# Mutations in an antibody designed against a fungal CENP-V/GFA protein

The surface covered by this antibody Fv combined a hydrophobic loop, a polar stretch bearing serine and lysine, and the target's C-terminal tail with a nearby histidine. The target was a CENP-V/GFA domain-containing protein from Ascomycota.

Target sequence: MAKGSCMCGQIGYEYTGEPATTALCHCTDCQKWTGAAYTSNVVVPRTSFKVTKGSPKDYDAVGASGKINKHWFCGTCGSSLYTELEIMPDVTCVKSGGLDGGAANHDIKVEVG

Starting design: VH: QVQLQESGPGLVKPSETLSLTCTVSGFSVSGNDLHWVRQAPGKGLEWLGVIYSSGRTDYNTPFTSRLTISVDTSKNQFSLKLSSVTAADTAVYYCARELDFALDHWGQGTLVTVSS VL: EIVLTQSPDFQSVTPKEKVTITCRASQSVFNLVHWYQQKPDQSPKLLIKHAKTLASGIPSRFSGSGSGTDFTLTINSLEAEDAATYYCQQSLYSLKTFGQGTKLEIK

Structure prediction before any mutation:
Amino acid sequence: MAKGSCMCGQIGYEYTGEPATTALCHCTDCQKWTGAAYTSNVVVPRTSFKVTKGSPKDYDAVGASGKINKHWFCGTCGSSLYTELEIMPDVTCVKSGGLDGGAANHDIKVEVG
Amino acid sequence: QVQLQESGPGLVKPSETLSLTCTVSGFSVSGNDLHWVRQAPGKGLEWLGVIYSSGRTDYNTPFTSRLTISVDTSKNQFSLKLSSVTAADTAVYYCARELDFALDHWGQGTLVTVSS
Amino acid sequence: EIVLTQSPDFQSVTPKEKVTITCRASQSVFNLVHWYQQKPDQSPKLLIKHAKTLASGIPSRFSGSGSGTDFTLTINSLEAEDAATYYCQQSLYSLKTFGQGTKLEIK
Repeated sequence: MAKGSCMCGQIGYEYTGEPATTALCHCTDCQKWTGAAYTSNVVVPRTSFKVTKGSPKDYDAVGASGKINKHWFCGTCGSSLYTELEIMPDVTCVKSGGLDGGAANHDIKVEVG
Repeated sequence: QVQLQESGPGLVKPSETLSLTCTVSGFSVSGNDLHWVRQAPGKGLEWLGVIYSSGRTDYNTPFTSRLTISVDTSKNQFSLKLSSVTAADTAVYYCARELDFALDHWGQGTLVTVSS
Repeated sequence: EIVLTQSPDFQSVTPKEKVTITCRASQSVFNLVHWYQQKPDQSPKLLIKHAKTLASGIPSRFSGSGSGTDFTLTINSLEAEDAATYYCQQSLYSLKTFGQGTKLEIK
């Protein structure tokens, strides 16, 4: 059981079980969205992830192939929370910086971008 | 029409540097992830490396000290340099474009023979 | 390092029959497995992406299935032009890997 929230606390979420993997993404969309050099991700089964408080807002980034990368964030404070990739429909990519205890608790197994 | 075409010398002497260029059309080298793959005669496909649209590179482990992949946006080209070659580097070399993690377009390949 | 093991290495097949080729990954790669066809003296061609999605221009007799570690390429009614070597490839991990290949010949 791991829990996270946005900066202002209006959005809360959790996932159960162990992550399927952990990844850094260096793509320019991740950089633009977060203002960081890369995103740090905990990739979990979509069925194991739940928003428990509040309602995040979404933004659809369209890749070169026309596939959608849905970006979920707090409409109040702007915190980047998780993404849902059309090409990987069975997982949710949680931005580990929003997790309780922060990103440092996750050994990175994969880098992409 | 998306198209990739490899070019470079077909014969390279041992210990020298193998240098290949991939010229692309129908898309820009900037904004795309671009790969090199090779195939020794009668053997399977061997992934060499990628240059991402960000400029980052990833190289297959045996090649990390010898391989350089770079782009030339003004010519819409990207290139491979493989230093200190031996006969084991004799292969057909392919360039390929990645879209959504898959290599959706490949060049025709160019045979490079490493021989004295 | 992710190892992809294909089976069989070689198969001689009668036209019109169903062919199944498997690819097993040494650890989960989700749905990020792709299949390529390579005819003699030609470059590889993308057949199936993301385990199950047919690439543009590929005949519907080709299909893909699987997720995680076990993947299958199926040719439902083999045509003579399908004589080729087939490769699976994973693209989840930064070090991309190919299976060793499966050669199909026509009887």

All interfaces here were computer models, and all effects on binding were predicted from them rather than measured. The prefixes H: and L: mark the antibody's heavy and light chains, and unprefixed residues belong to the target. Numbering runs sequentially along each chain. Each mutant was made from, and compared with, the best design so far, called the baseline.

1. Changing L:histidine 50 to alanine in CDR-L2 was predicted to improve binding. The histidine had rested against Ile87 in the target's hydrophobic loop, and alanine kept that contact. A small nonpolar group may have suited the isoleucine better than a bulky, polar ring. This mutant became the baseline.

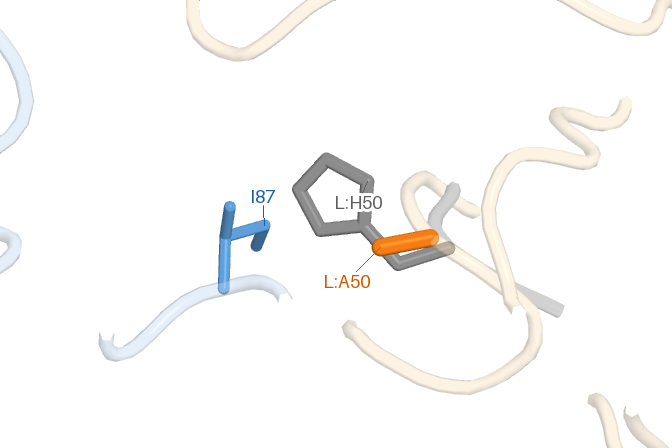
L:histidine 50 (gray) to alanine (orange), beside the target's Ile87 (blue). The close-ups each come from a single predicted structure, whose polar contacts are dashed; some don't hold up in repeat predictions, and the text doesn't count them.

2. With H:aspartate 100 changed to serine in CDR-H3, computed binding went down sharply. The aspartate had formed a hydrogen bond with Ser65. The mutant could not be placed reliably on the target, so its contacts were unknown, but serine may have lacked the reach or charge to take over.

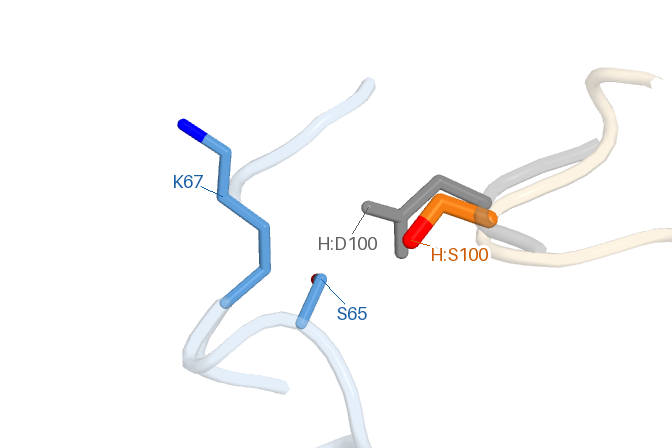
H:aspartate 100 to serine, overlaid on the baseline pose near Ser65 and Lys67.

3. Mutating L:leucine 32 to asparagine in CDR-L1 made predicted binding much weaker. Leucine had lain against Met88, a pairing of nonpolar side chains. No dependable bound structure emerged for the mutant, though a polar amide was probably a poor partner for methionine.

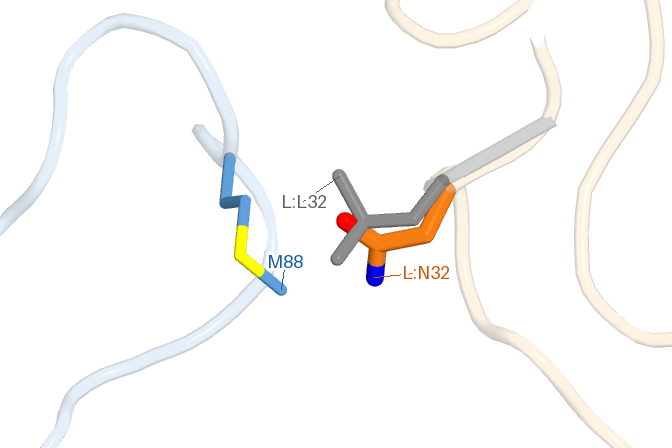
L:leucine 32 to asparagine, superimposed on the baseline pose beside Met88.

4. The mutation of H:serine 53 to isoleucine in CDR-H2 was computed to be unfavorable. Serine had only grazed Thr28, in a target helix, and the mutant's position on the target was uncertain. A branched side chain might have crowded the site, but so slight a contact explained little.

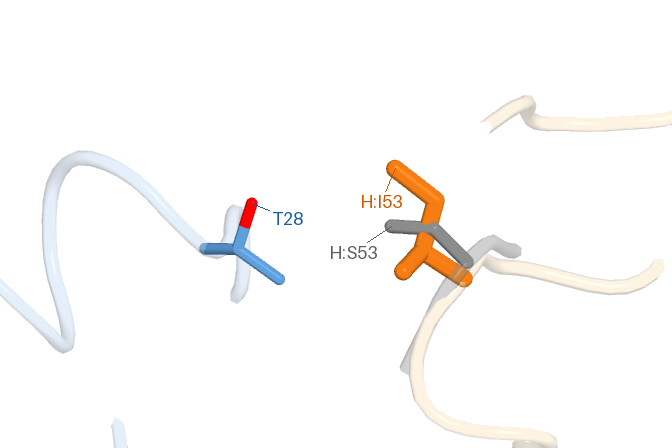
H:serine 53 to isoleucine, laid onto the baseline pose next to Thr28.

5. Changing H:arginine 56 to serine in CDR-H2 was predicted to impair binding severely. In this baseline, arginine touched His26, formed a salt bridge with Glu111 and hydrogen-bonded to the backbone of Gly113. The mutant gave no trustworthy pose, but a short, neutral serine seemed unlikely to span those partners.

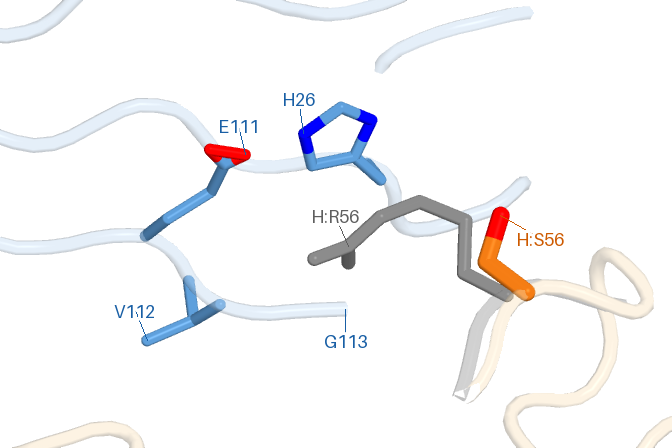
H:arginine 56 to serine, overlaid on the baseline pose with His26, Glu111, Val112 and Gly113.

6. Predicted binding was far weaker after mutating H:aspartate 100 to asparagine. The model could not settle on a placement, leaving the fate of the Ser65 hydrogen bond unknown. Because asparagine is close to aspartate in size but neutral, the result pointed to a need for the carboxylate itself.

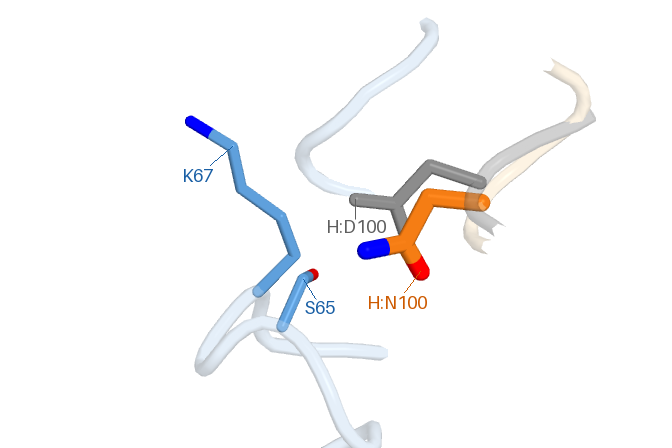
H:aspartate 100 to asparagine, superimposed on the baseline pose by Ser65 and Lys67.

7. With L:threonine 53 changed to glutamate in CDR-L2, computed binding went up. Threonine had only brushed Lys67 and Ile87, whereas the longer, negatively charged glutamate formed a salt bridge with Lys67. H:Asp100 also gained contact with that lysine, so better charge pairing was the likely benefit. The mutation joined L:Ala50 in the baseline.

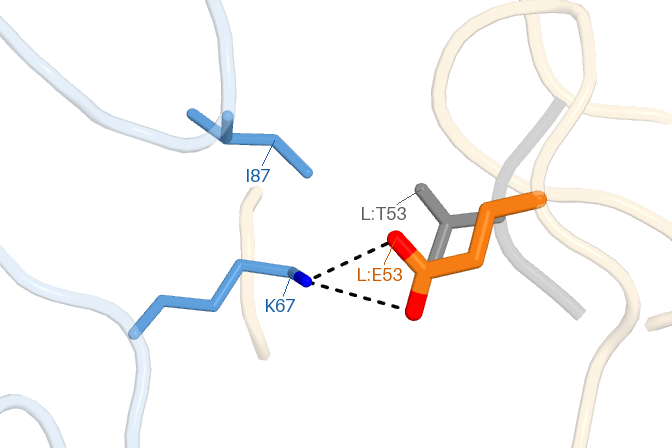
L:threonine 53 to glutamate, with Lys67 and Ile87.

8. Mutating H:aspartate 100 to threonine was computed to be highly unfavorable. In the new baseline, the aspartate lay against Lys67 and Ile87 while hydrogen-bonding to Ser65. The mutant had no reliable pose, but threonine's hydroxyl was presumably a poor substitute for a negative charge beside the lysine.

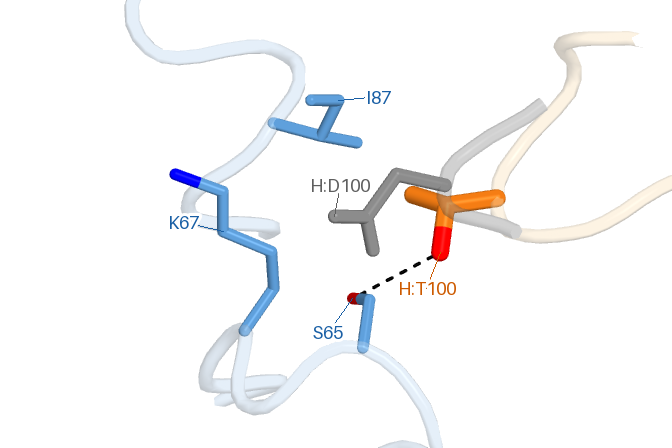
H:aspartate 100 to threonine, among Ser65, Lys67 and Ile87.

9. The change of H:aspartate 100 to serine, now made alongside L:Glu53, was again predicted to impair binding greatly. No credible arrangement emerged to compare with the aspartate's contacts at Ser65, Lys67 and Ile87. Having another acidic residue available to Lys67 apparently did not make this one dispensable.

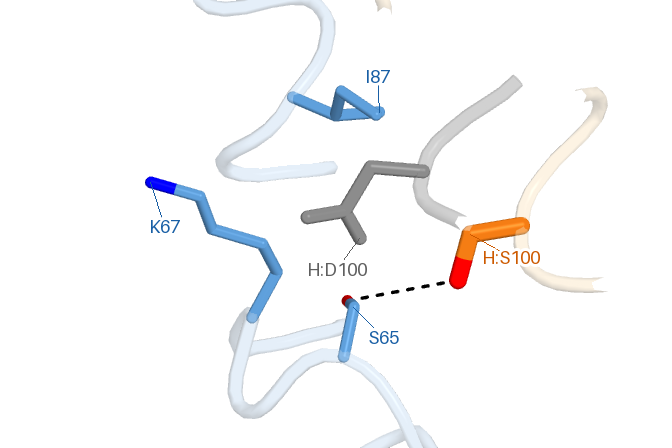
H:aspartate 100 to serine, shown with Ser65, Lys67 and Ile87.

10. Changing L:asparagine 31 to isoleucine in CDR-L1 sent computed binding steeply down. Asparagine had hydrogen-bonded to the backbone of Ile87, while isoleucine, whose side chain cannot do so, merely skimmed Met88. Elsewhere, H:Phe101 gained contact with Met88 and L:Leu92 with Val110, but L:Phe30 left Val43 and H:Ser54 lost its hydrogen bond to the Gly113 backbone. The asparagine may have helped hold the wider interface in register.

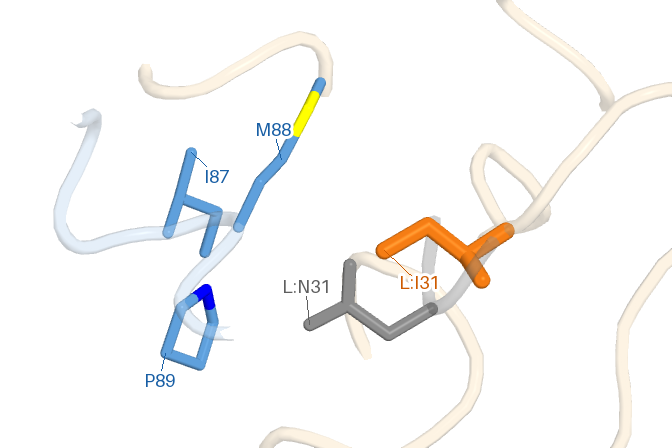
L:asparagine 31 to isoleucine, beside Ile87, Met88 and Pro89.

11. Mutating H:phenylalanine 101 to leucine in CDR-H3 left predicted binding about the same. The ring had pressed against Ile87, which leucine hardly reached, suggesting that this close contact contributed little. The baseline kept phenylalanine.

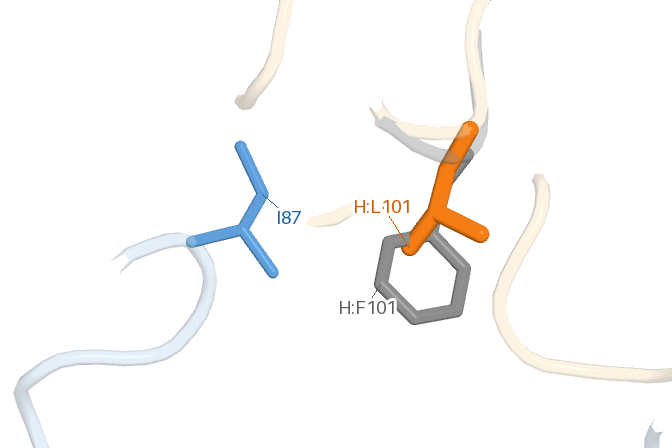
H:phenylalanine 101 to leucine, next to Ile87.

12. The mutation of H:tyrosine 52 to aspartate in CDR-H2 was predicted to impair binding. Both side chains touched Gly113, but in the mutant H:Ser54 and H:Arg56 lost their hydrogen bonds to that residue's backbone. The aromatic ring may have positioned the target's tail for its neighbors, or the added charge may have disturbed them.

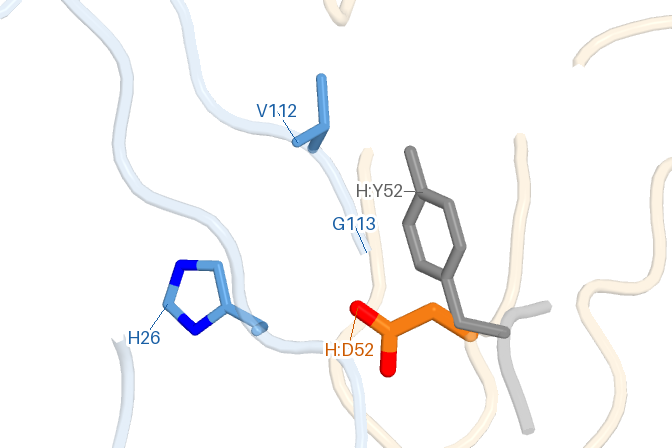
H:tyrosine 52 to aspartate, with His26, Val112 and Gly113.

13. Changing H:aspartate 100 to asparagine, this time with L:Glu53 present, once more made predicted binding much weaker. Where aspartate had engaged Ser65, Lys67 and Ile87, the mutant could not be positioned with confidence. Serine, threonine and asparagine can all form hydrogen bonds, so the missing charge was the simplest shared explanation.

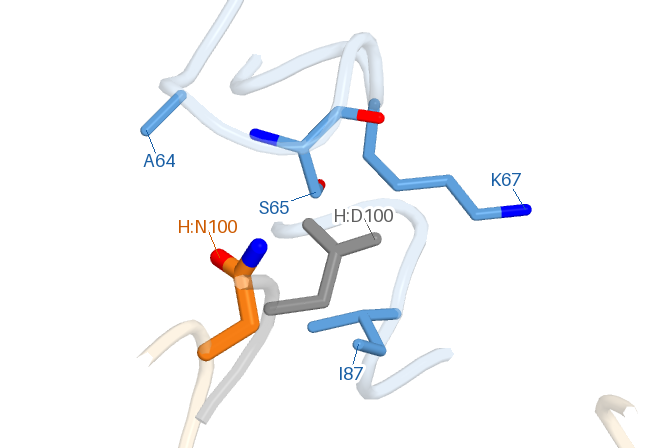
H:aspartate 100 to asparagine, near Ala64, Ser65, Lys67 and Ile87.

14. With H:arginine 56 changed to threonine, computed binding went down. Threonine stayed against His26 and hydrogen-bonded to it, and H:Tyr52 also reached that histidine. However, the bonds from H:Arg56 and H:Ser54 to the Gly113 backbone were gone. A new one from H:Asp33 to the same backbone apparently did not compensate.

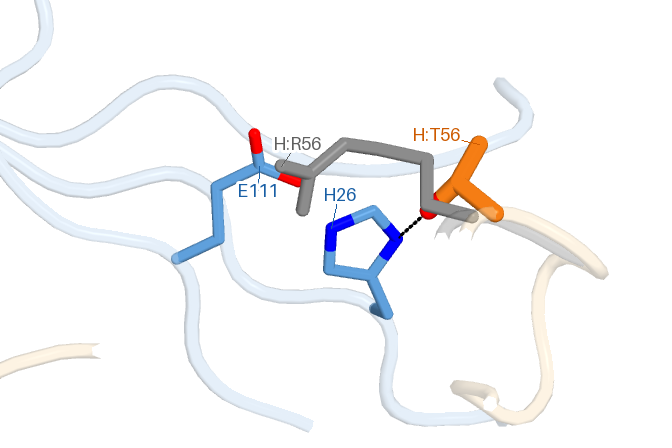
H:arginine 56 to threonine near His26 and Glu111, with the baseline antibody laid onto the mutant's pose.

15. Mutating H:serine 54 to tyrosine in CDR-H2 was computed to be unfavorable. Serine's hydrogen bond to the Gly113 backbone gave way to a ring lying against His26, Val112 and Gly113. Meanwhile H:Tyr52 lost contact with Gly113, and H:Arg56 lost its hold on both His26 and Gly113. The large side chain seemed to have made its contacts at its neighbors' expense.

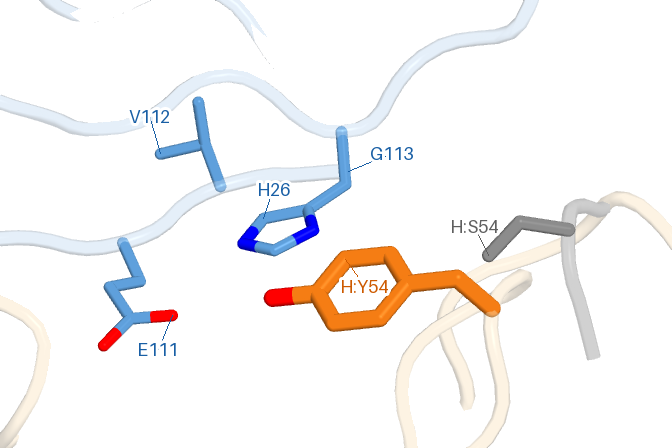
H:serine 54 to tyrosine, among His26, Glu111, Val112 and Gly113.

16. After L:phenylalanine 30 was changed to leucine in CDR-L1, predicted binding was stronger. Phenylalanine had touched Ala20, Thr21, Val43, Met88 and Val91, and leucine retained only Met88. The contacts did not explain the gain, although a smaller hydrophobic side chain may have fitted with less strain. The mutation was carried into the baseline.

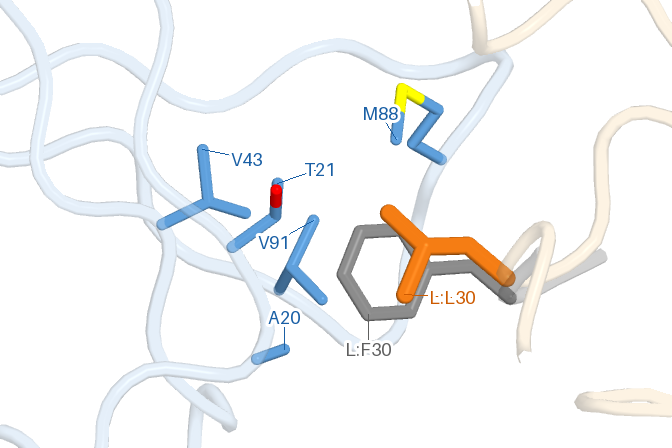
L:phenylalanine 30 to leucine, with Ala20, Thr21, Val43, Met88 and Val91.

17. Changing H:arginine 56 to tyrosine was predicted to impair binding. Tyrosine sat against His26 and Glu111 and hydrogen-bonded to the glutamate, while H:Tyr52 gained contact with Val112 and L:Leu30 with Ala20. Yet arginine's bond to the Gly113 backbone was lost, as it had been with threonine. That bond, or the positive charge, probably mattered more than the added contacts.

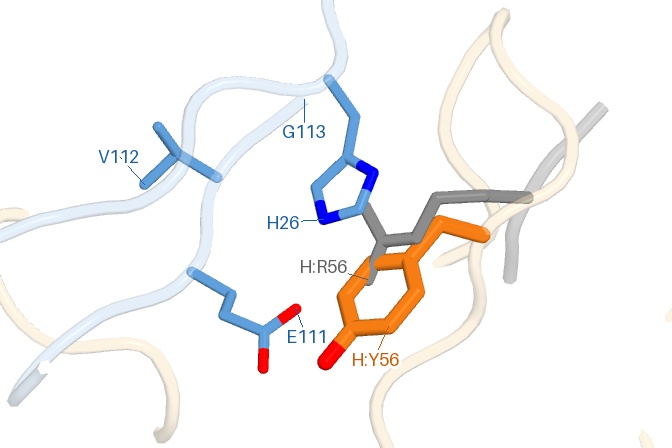
H:arginine 56 to tyrosine, beside His26, Glu111, Val112 and Gly113.

The best design overall was mutant 16, which combined L:histidine 50 to alanine, L:threonine 53 to glutamate and L:phenylalanine 30 to leucine with an unchanged heavy chain. Its predicted binding was far stronger than that of the starting design, and its interface was modeled with moderate confidence.

Final design: VH: QVQLQESGPGLVKPSETLSLTCTVSGFSVSGNDLHWVRQAPGKGLEWLGVIYSSGRTDYNTPFTSRLTISVDTSKNQFSLKLSSVTAADTAVYYCARELDFALDHWGQGTLVTVSS VL: EIVLTQSPDFQSVTPKEKVTITCRASQSVLNLVHWYQQKPDQSPKLLIKAAKELASGIPSRFSGSGSGTDFTLTINSLEAEDAATYYCQQSLYSLKTFGQGTKLEIK

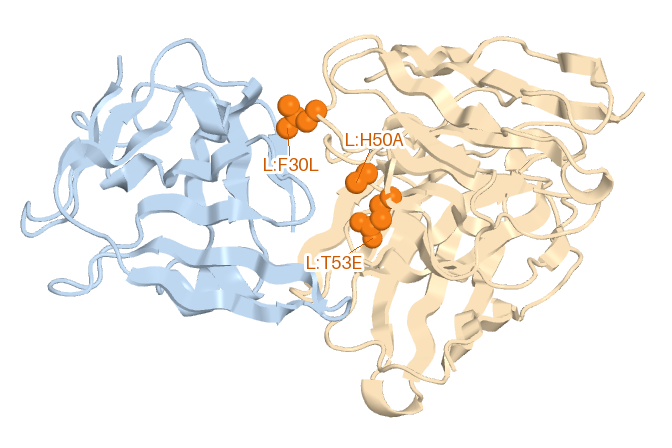
The final complex, with the target in pale blue, the antibody in pale orange and the side chains that differ from the start as orange spheres.

Against the target's Ser65 and Lys67, the predictions favored acidic side chains: H:Asp100 for its hydrogen bond and probably its charge, and L:Glu53 for a salt bridge. Over Ile87 and Met88, they favored nonpolar residues of modest size, namely L:Ala50, L:Leu30 and L:Leu32, with the polar L:Asn31 bonding to the loop's backbone. H:Phe101 could give way to leucine with little computed effect. At the tail, they favored the aromatic H:Tyr52, the small H:Ser54 and the long, positive H:Arg56 gathered around Gly113.

The changes to avoid, by these predictions, were neutralizing H:Asp100, making L:Leu32 polar, adding bulk at H:Ser53 or H:Ser54, and giving up hydrogen bonds to the target's backbone in exchange for more side-chain contact.